A methionine at the start of a helix marks this site on ClpS, the ATP-dependent Clp protease adapter protein from Nostocales. An acidic loop precedes it, and hydrophobic helical side chains lie alongside.

Target sequence: MSVETIEKRSTTRKLAPQYRVLLHNDDYNSMEYVVQVLMTTVPSITQPQAISIMMEAHTNGLALVITCAQEHAEFYCETLKSHGLSSTIEPDE

Starting design, a 123-residue nanobody: QVQLQESGGGLVQPGGSLRLSCAASGDLSFIIETGWYRQAPGHQRELVAVKDFRGNTKYTESVKGRFTISRDNARKMVYLQMNSLKPEDTAVYYCNARRLRADGPELSYEDYWGQGTQVTVSS

Predicted complex (target, then binder):
């Protein structure tokens, strides 16, 4: 095993622990507001994806927003909550 | 406001093919389903084929295997390829767009319709 392999394993091959950001059902905010907050909070989410997430949360009580590293998941979750949405995170296991 | 304009109807022989087109314009945000319905004289308007925003399709049984719905989001077009046409397919075909009413917390929908295009399959 080369020195290059050791350094690259520590920087390139380790994945940060992954967390799921969840959106819970909302009986109070408009669907348009929920979609808008999702898109502004997680820029990679397109409008069709945001509508799908919102409808799944409405129908099933819970929807996956995104899976990402813990610090990003915590940021997204807190930002969603700061806009009045109900959100939690959990390890992606 | 959503505006829909159909084209591509006409007269064909049994076994023939037609391709219907529907051009959509206006505020297309929150459109969750697009598709085609048809109405023959003396009958209620019936679903032919729909495609939702996730890409899932639904066809009425009598057209399965013969009709194919497709969508070009960049051109804001919905198509219906109709193969192996039969006299019972004769009808006015309407383009539909279903919009989610997003101003409240409950699911509800609003439908928009084109003016229709006549398809006639001569026997």

Both chains are numbered sequentially, without an antibody scheme. Initially, the binder's CDR3 surrounds that methionine, Met31, while CDR1 and CDR2 meet the neighbouring helical surface. Each trial mutates the best design so far, called the template. All structures and binding effects are computed, and confirming them would take experiments.

## Trial 1: Phe53Leu/Ala102Arg

With Phe53Leu/Ala102Arg, the modelled interface improves, and this variant becomes the template. In CDR2, the smaller Leu53 keeps the target's Pro48 and Ile51 but releases Ser52 and Met55. In CDR3, Arg102 retains alanine's backbone hydrogen bonds to ClpS Met31 and Glu32, though it now rests only against Glu32. Binder Tyr109 replaces Leu107 against target Met55, and binder Arg54 loses its hydrogen bond to Ser52. Neither mutation can be credited alone.

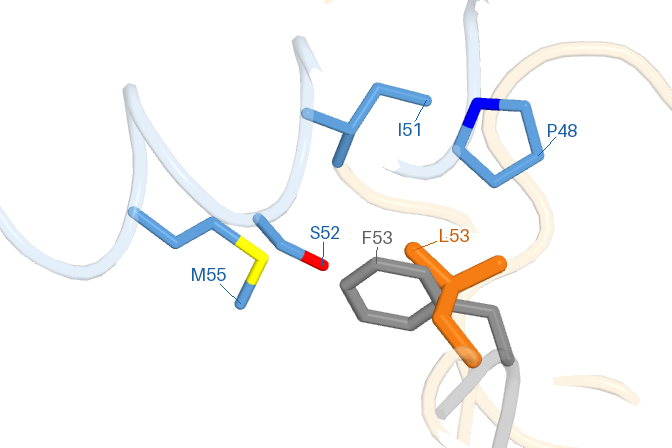
Phe53Leu, with the old side chain gray, the new one orange, and target Pro48, Ile51, Ser52 and Met55 blue. Only one of the repeated predictions is pictured each time, with dashes for its possible hydrogen bonds; only those that persist from model to model count as bonds in the text.

## Trial 2: Leu107Phe

The Leu107Phe variant is expected to be a weaker binder. This CDR3 position keeps target Met31 and His58 and adds Met54. Although binder Arg102 gains contacts with target Asp26, Asp27 and Met31, it and Gly104 lose their backbone bonds to the helix start, suggesting that the bulkier ring displaces CDR3.

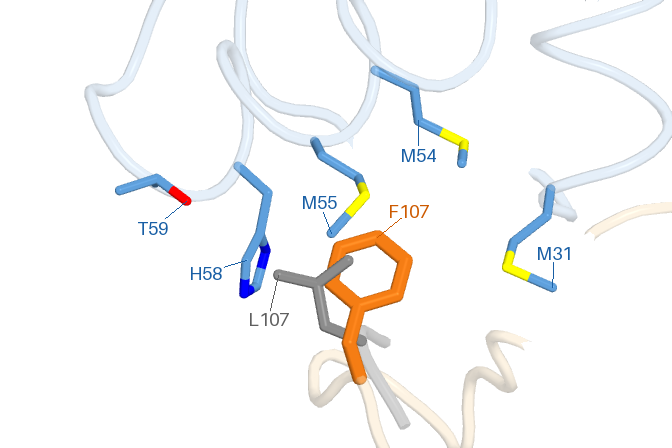
Leu107Phe beside target Met31, Met54, Met55 and His58.

## Trial 3: Pro105Met

Pro105Met makes the nanobody less likely to bind, by the model. The CDR3 proline lies against the target's loop residues Asp27 and Tyr28, and its backbone hydrogen-bonds to His58. Methionine only grazes this region, perhaps being too long and flexible to settle there.

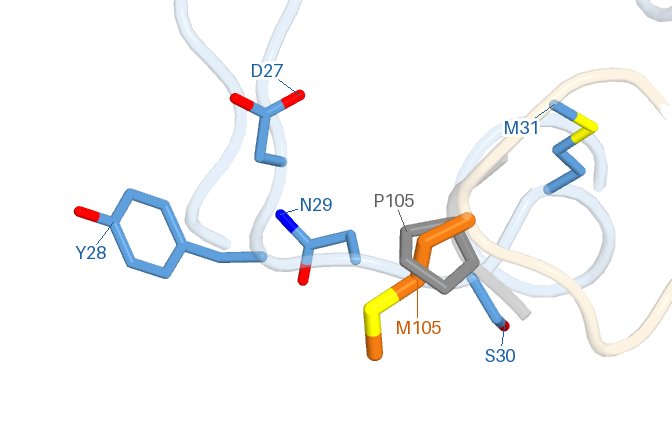
Pro105Met with target residues Asp27 through Met31.

## Trial 4: Glu106Arg

Glu106Arg is expected to give a stronger binder and is carried forward. Either side chain at this CDR3 position merely brushes target Met31 and His58, while binder Arg54 gains contact with target Ser52. The charge reversal may suit the acidic site, but direct contacts do not explain the gain.

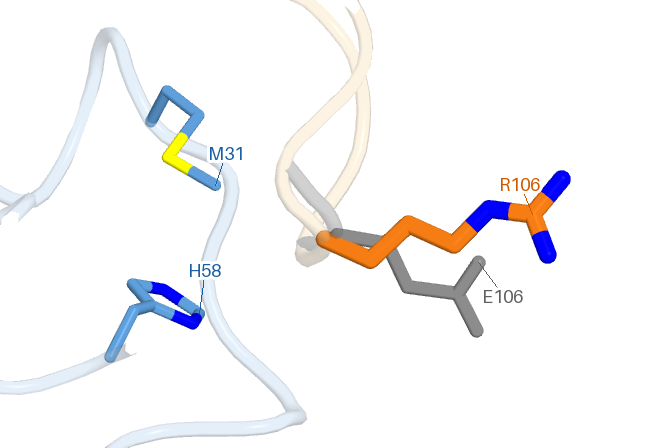
Glu106Arg near target Met31 and His58.

## Trial 5: Leu100Tyr

The modelled interface deteriorates sharply with Leu100Tyr. In the template, this CDR3 leucine sits against target Met31 and Met55, whereas the variant cannot be placed reliably. A larger, polar-tipped ring may fit poorly against these methionines.

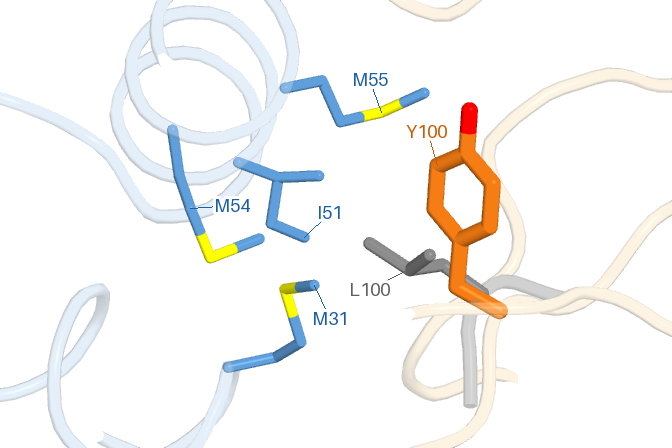
Leu100Tyr overlaid on the template's pose, with target Met31, Ile51, Met54 and Met55.

## Trial 6: Pro105Gly/Arg106His

Pro105Gly/Arg106His is expected to yield a much weaker binder. Glycine gives up proline's close fit to target Asp27 and Tyr28 and its bond to His58, while histidine remains peripheral. Binder Arg102 loses its backbone bonds, and Arg54 leaves target Ser52. Glycine may loosen CDR3, although the mutations' effects cannot be separated.

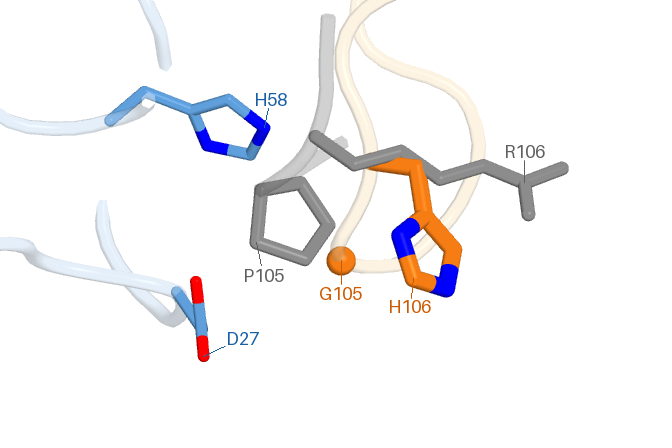
Pro105Gly/Arg106His near target Asp27 and His58, with the template overlaid on the new pose.

## Trial 7: Leu100Arg

After Leu100Arg, the design is far less likely to bind, by the model. No dependable arrangement replaces leucine's contacts with target Met31 and Met55. Burying a charge there is probably costly, and together with the tyrosine result this suggests a need for a compact hydrophobic residue.

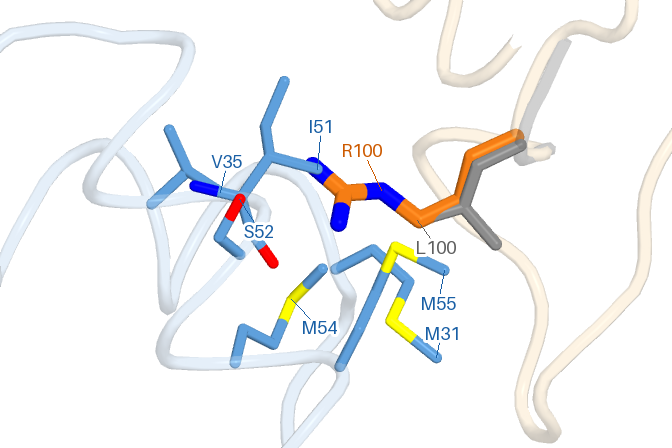
Leu100Arg superimposed on the template's pose, near target Met31, Val35, Ile51 and Met55.

## Trial 8: Leu53Tyr

Leu53Tyr greatly weakens predicted binding. Leucine offers a nonpolar surface to target Pro48 and Ile51, but with tyrosine the binder's position is uncertain. Since phenylalanine fits here in the starting design, the hydroxyl may matter as well as the bulk.

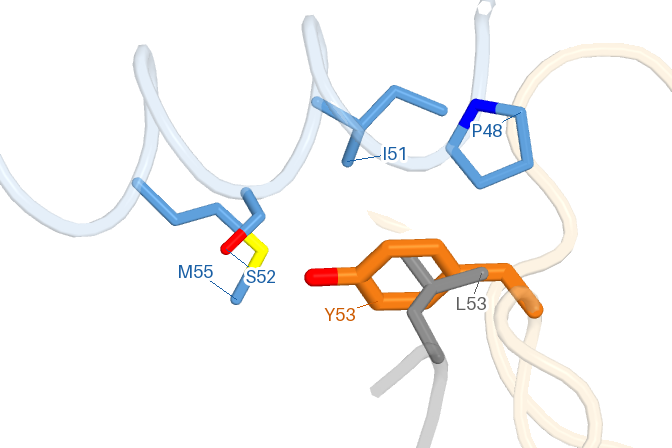
Leu53Tyr with target Pro48, Ile51, Ser52 and Met55.

## Trial 9: Asp103Val/Leu107Met

Under Asp103Val/Leu107Met, the modelled interface deteriorates severely. In CDR3, valine loses aspartate's faint contact with target Ser30. Met107 trades target Met55 for Met54 and adds a backbone hydrogen bond to His58. Binder Arg102 reaches target Asp26 but loses its backbone bonds to Met31 and Glu32, a shift that either mutation could cause.

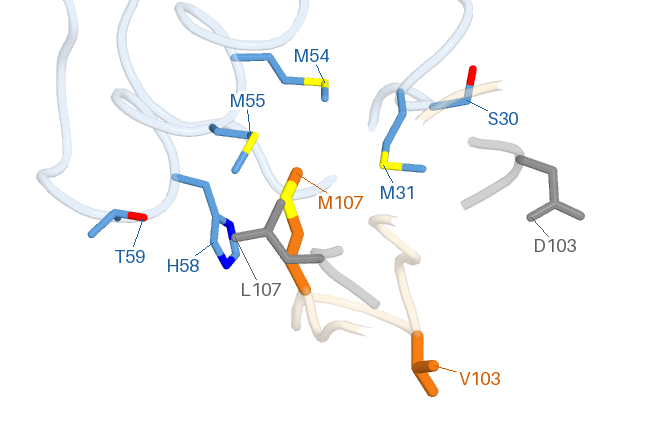
Asp103Val/Leu107Met with target Ser30, Met31, Met54, Met55 and His58.

## Trial 10: Leu53Tyr/Arg54Tyr

The Leu53Tyr/Arg54Tyr variant is expected to be a far weaker binder. Position 53 exchanges the target's nonpolar Pro48 and Ile51 for Ser52, and position 54 leaves Ser52 without finding a lasting partner. Leu53Tyr alone already fares badly, so the share of Arg54Tyr is unclear.

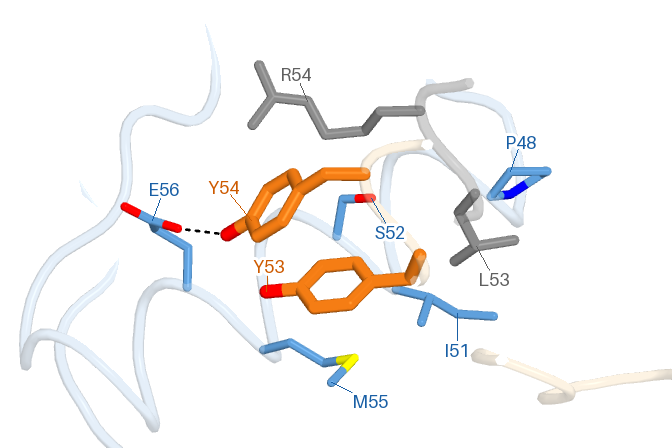
Leu53Tyr/Arg54Tyr beside target Pro48, Ile51, Ser52 and Glu56.

## Trial 11: Asp103Thr

By the model, Asp103Thr makes binding much less likely. Aspartate only skims target Ser30, yet its replacement leaves no reliable binding geometry. The contacts do not explain this; aspartate may help shape the CDR3 turn in a way that a β-branched residue cannot.

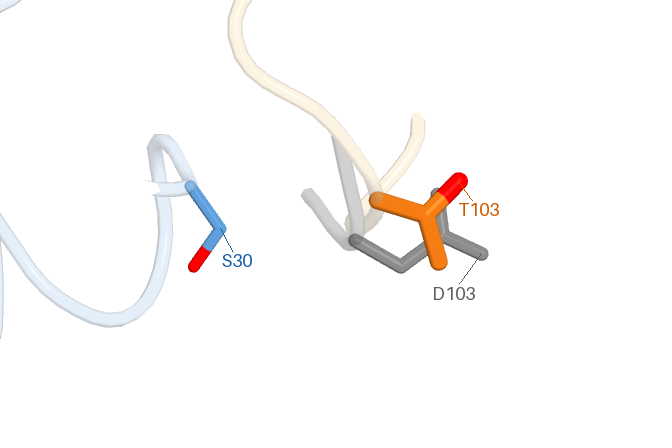
Asp103Thr near target Ser30.

## Trial 12: Arg102Leu

Arg102Leu is expected to produce a much weaker binder. Arginine lies against target Glu32 and bonds through its backbone to Met31 and Glu32, whereas the leucine variant has no convincing placement. Alanine also supports those bonds, so leucine's branched, nonpolar bulk may matter alongside the lost charge.

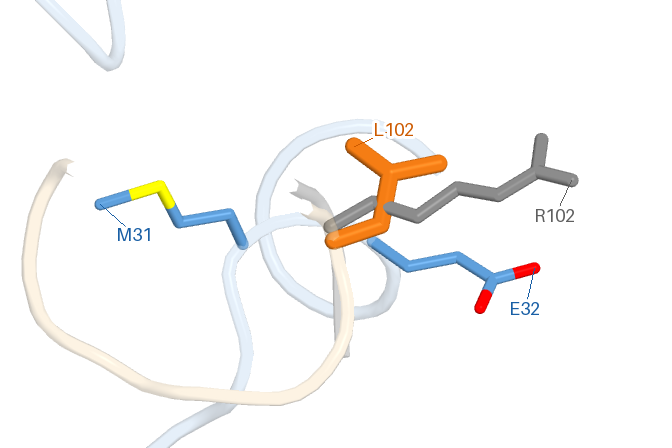
Arg102Leu with target Met31 and Glu32.

## Trial 13: Pro105Ile

Pro105Ile leaves predicted binding essentially unchanged, and the template keeps proline. Isoleucine maintains the contacts with target Asp27 and Tyr28 without the backbone bond to His58. A close fit to the loop, which methionine and glycine lack, therefore seems more important than that bond.

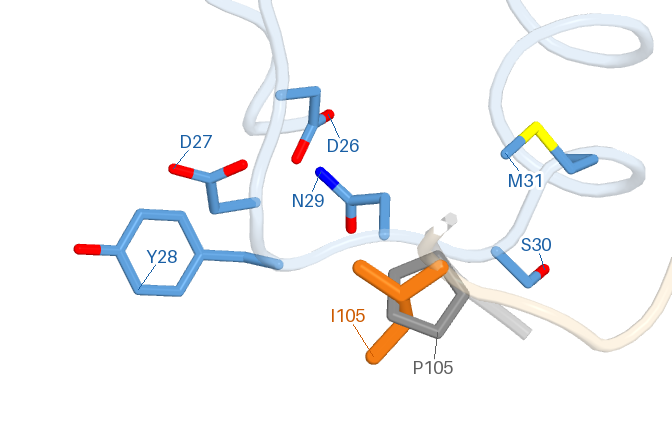
Pro105Ile alongside target residues Asp26 through Met31.

## Trial 14: Tyr109Asp

With Tyr109Asp, the modelled interface deteriorates greatly. The CDR3 tyrosine covers target Met55, whereas the short, charged aspartate makes no persistent contact. Binder Arg54 leaves target Ser52, and Arg102 again swaps its helix backbone bonds for a bond to target Asp26, suggesting that the ring supports the wider arrangement.

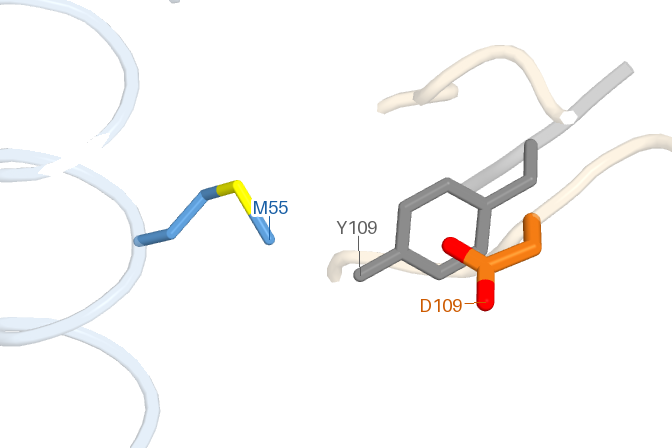
Tyr109Asp beside target Met55.

## Trial 15: Phe30Trp

Phe30Trp makes the design more likely to bind, by the model, and enters the template. The CDR1 phenylalanine contacts target Val35 and Ile51; tryptophan keeps these and extends to Met31 and Glu32. Its larger ring system appears to cover the helical surface more completely.

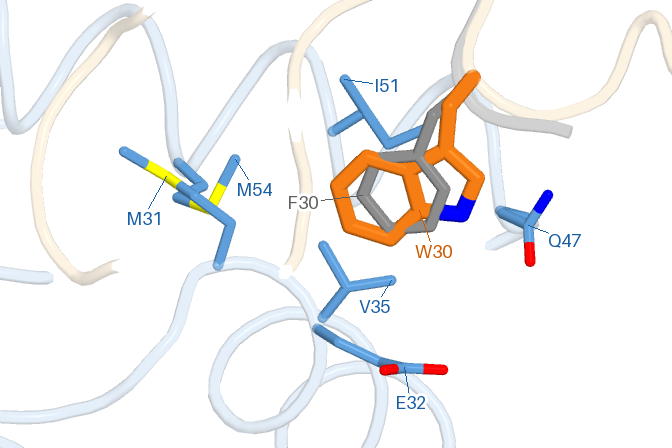
Phe30Trp with target Met31, Glu32, Val35 and Ile51.

## Trial 16: Trp30Tyr

A much weaker binder is expected from Trp30Tyr. Tyrosine retains target Val35 and Ile51 but gives up Met31 and Glu32. Its footprint resembles phenylalanine's, suggesting that a hydroxyl cannot substitute for tryptophan's second ring.

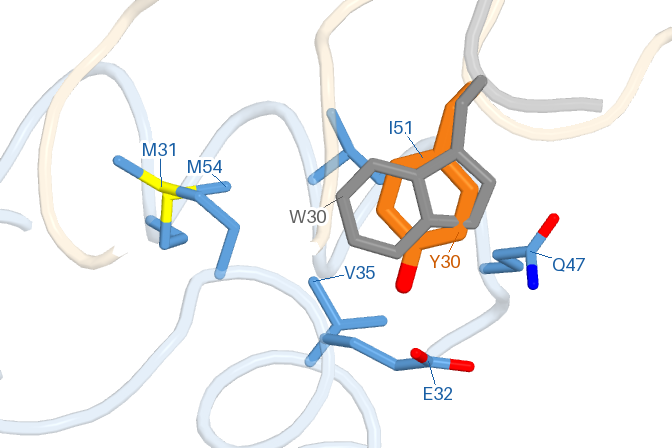
Trp30Tyr with target Met31, Glu32, Val35 and Ile51.

## Trial 17: Arg54Val

The modelled interface deteriorates with Arg54Val. In the current template, this CDR2 arginine rests against target Ser52 and forms a salt bridge with Glu56. Valine scarcely reaches Ser52 and cannot pair with the glutamate, which plausibly explains the loss.

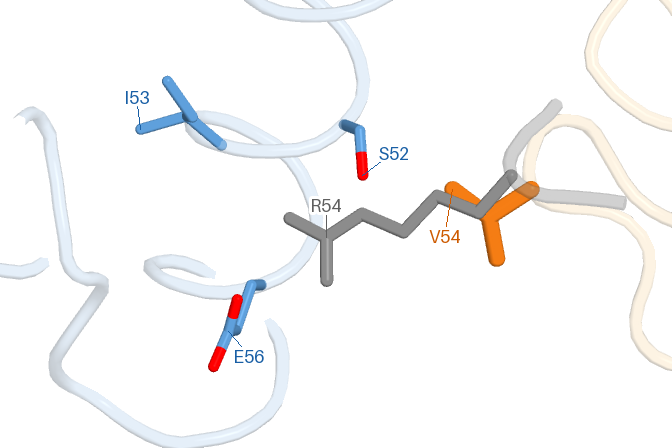
Arg54Val near target Ser52, Ile53 and Glu56.

## The resulting design and the preferences of ClpS

The best design carries Phe30Trp/Phe53Leu/Ala102Arg/Glu106Arg. It is expected to be a far stronger binder than the starting nanobody, and its interface is predicted with confidence.

Final sequence: QVQLQESGGGLVQPGGSLRLSCAASGDLSWIIETGWYRQAPGHQRELVAVKDLRGNTKYTESVKGRFTISRDNARKMVYLQMNSLKPEDTAVYYCNARRLRRDGPRLSYEDYWGQGTQVTVSS

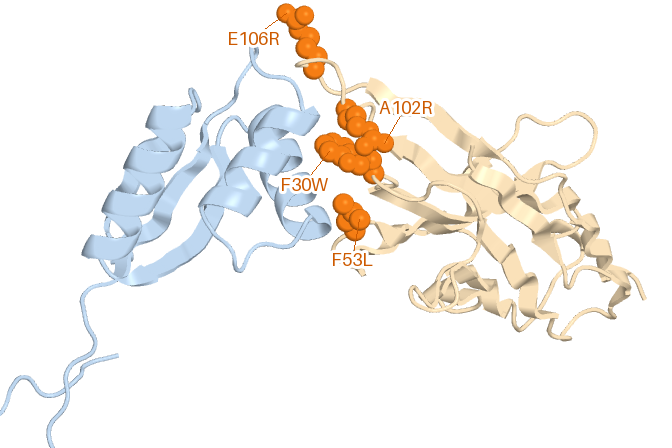
The final complex, with ClpS pale blue, the binder pale orange, and side chains that differ from the start as orange spheres.

The predictions favor a CDR3 whose backbone, at binder positions 102 and 104, hydrogen-bonds to the helix start at target Met31 and Glu32. Every variant that loses these bonds at position 102 fares worse, even when it gains other contacts.

Around this anchor, they favor closely fitted hydrophobic residues on the binder: tryptophan at 30 across target Met31, Val35 and Ile51; leucine at 53 against Pro48 and Ile51; and leucines at 100 and 107, with tyrosine at 109, around Met55. Proline or isoleucine at 105 suits the target's Asp27 and Tyr28. Binder arginines at 54 and 102 pair with target Glu56 and Glu32, respectively, while Arg106 and Asp103 are preferred despite little direct contact.

By the model, a binder should avoid tyrosine at 30, 53 or 100, arginine at 100, leucine at 102, threonine at 103, methionine at 105, phenylalanine at 107 and aspartate at 109. Added bulk appears useful where it widens coverage and leaves the CDR3 backbone anchor in place.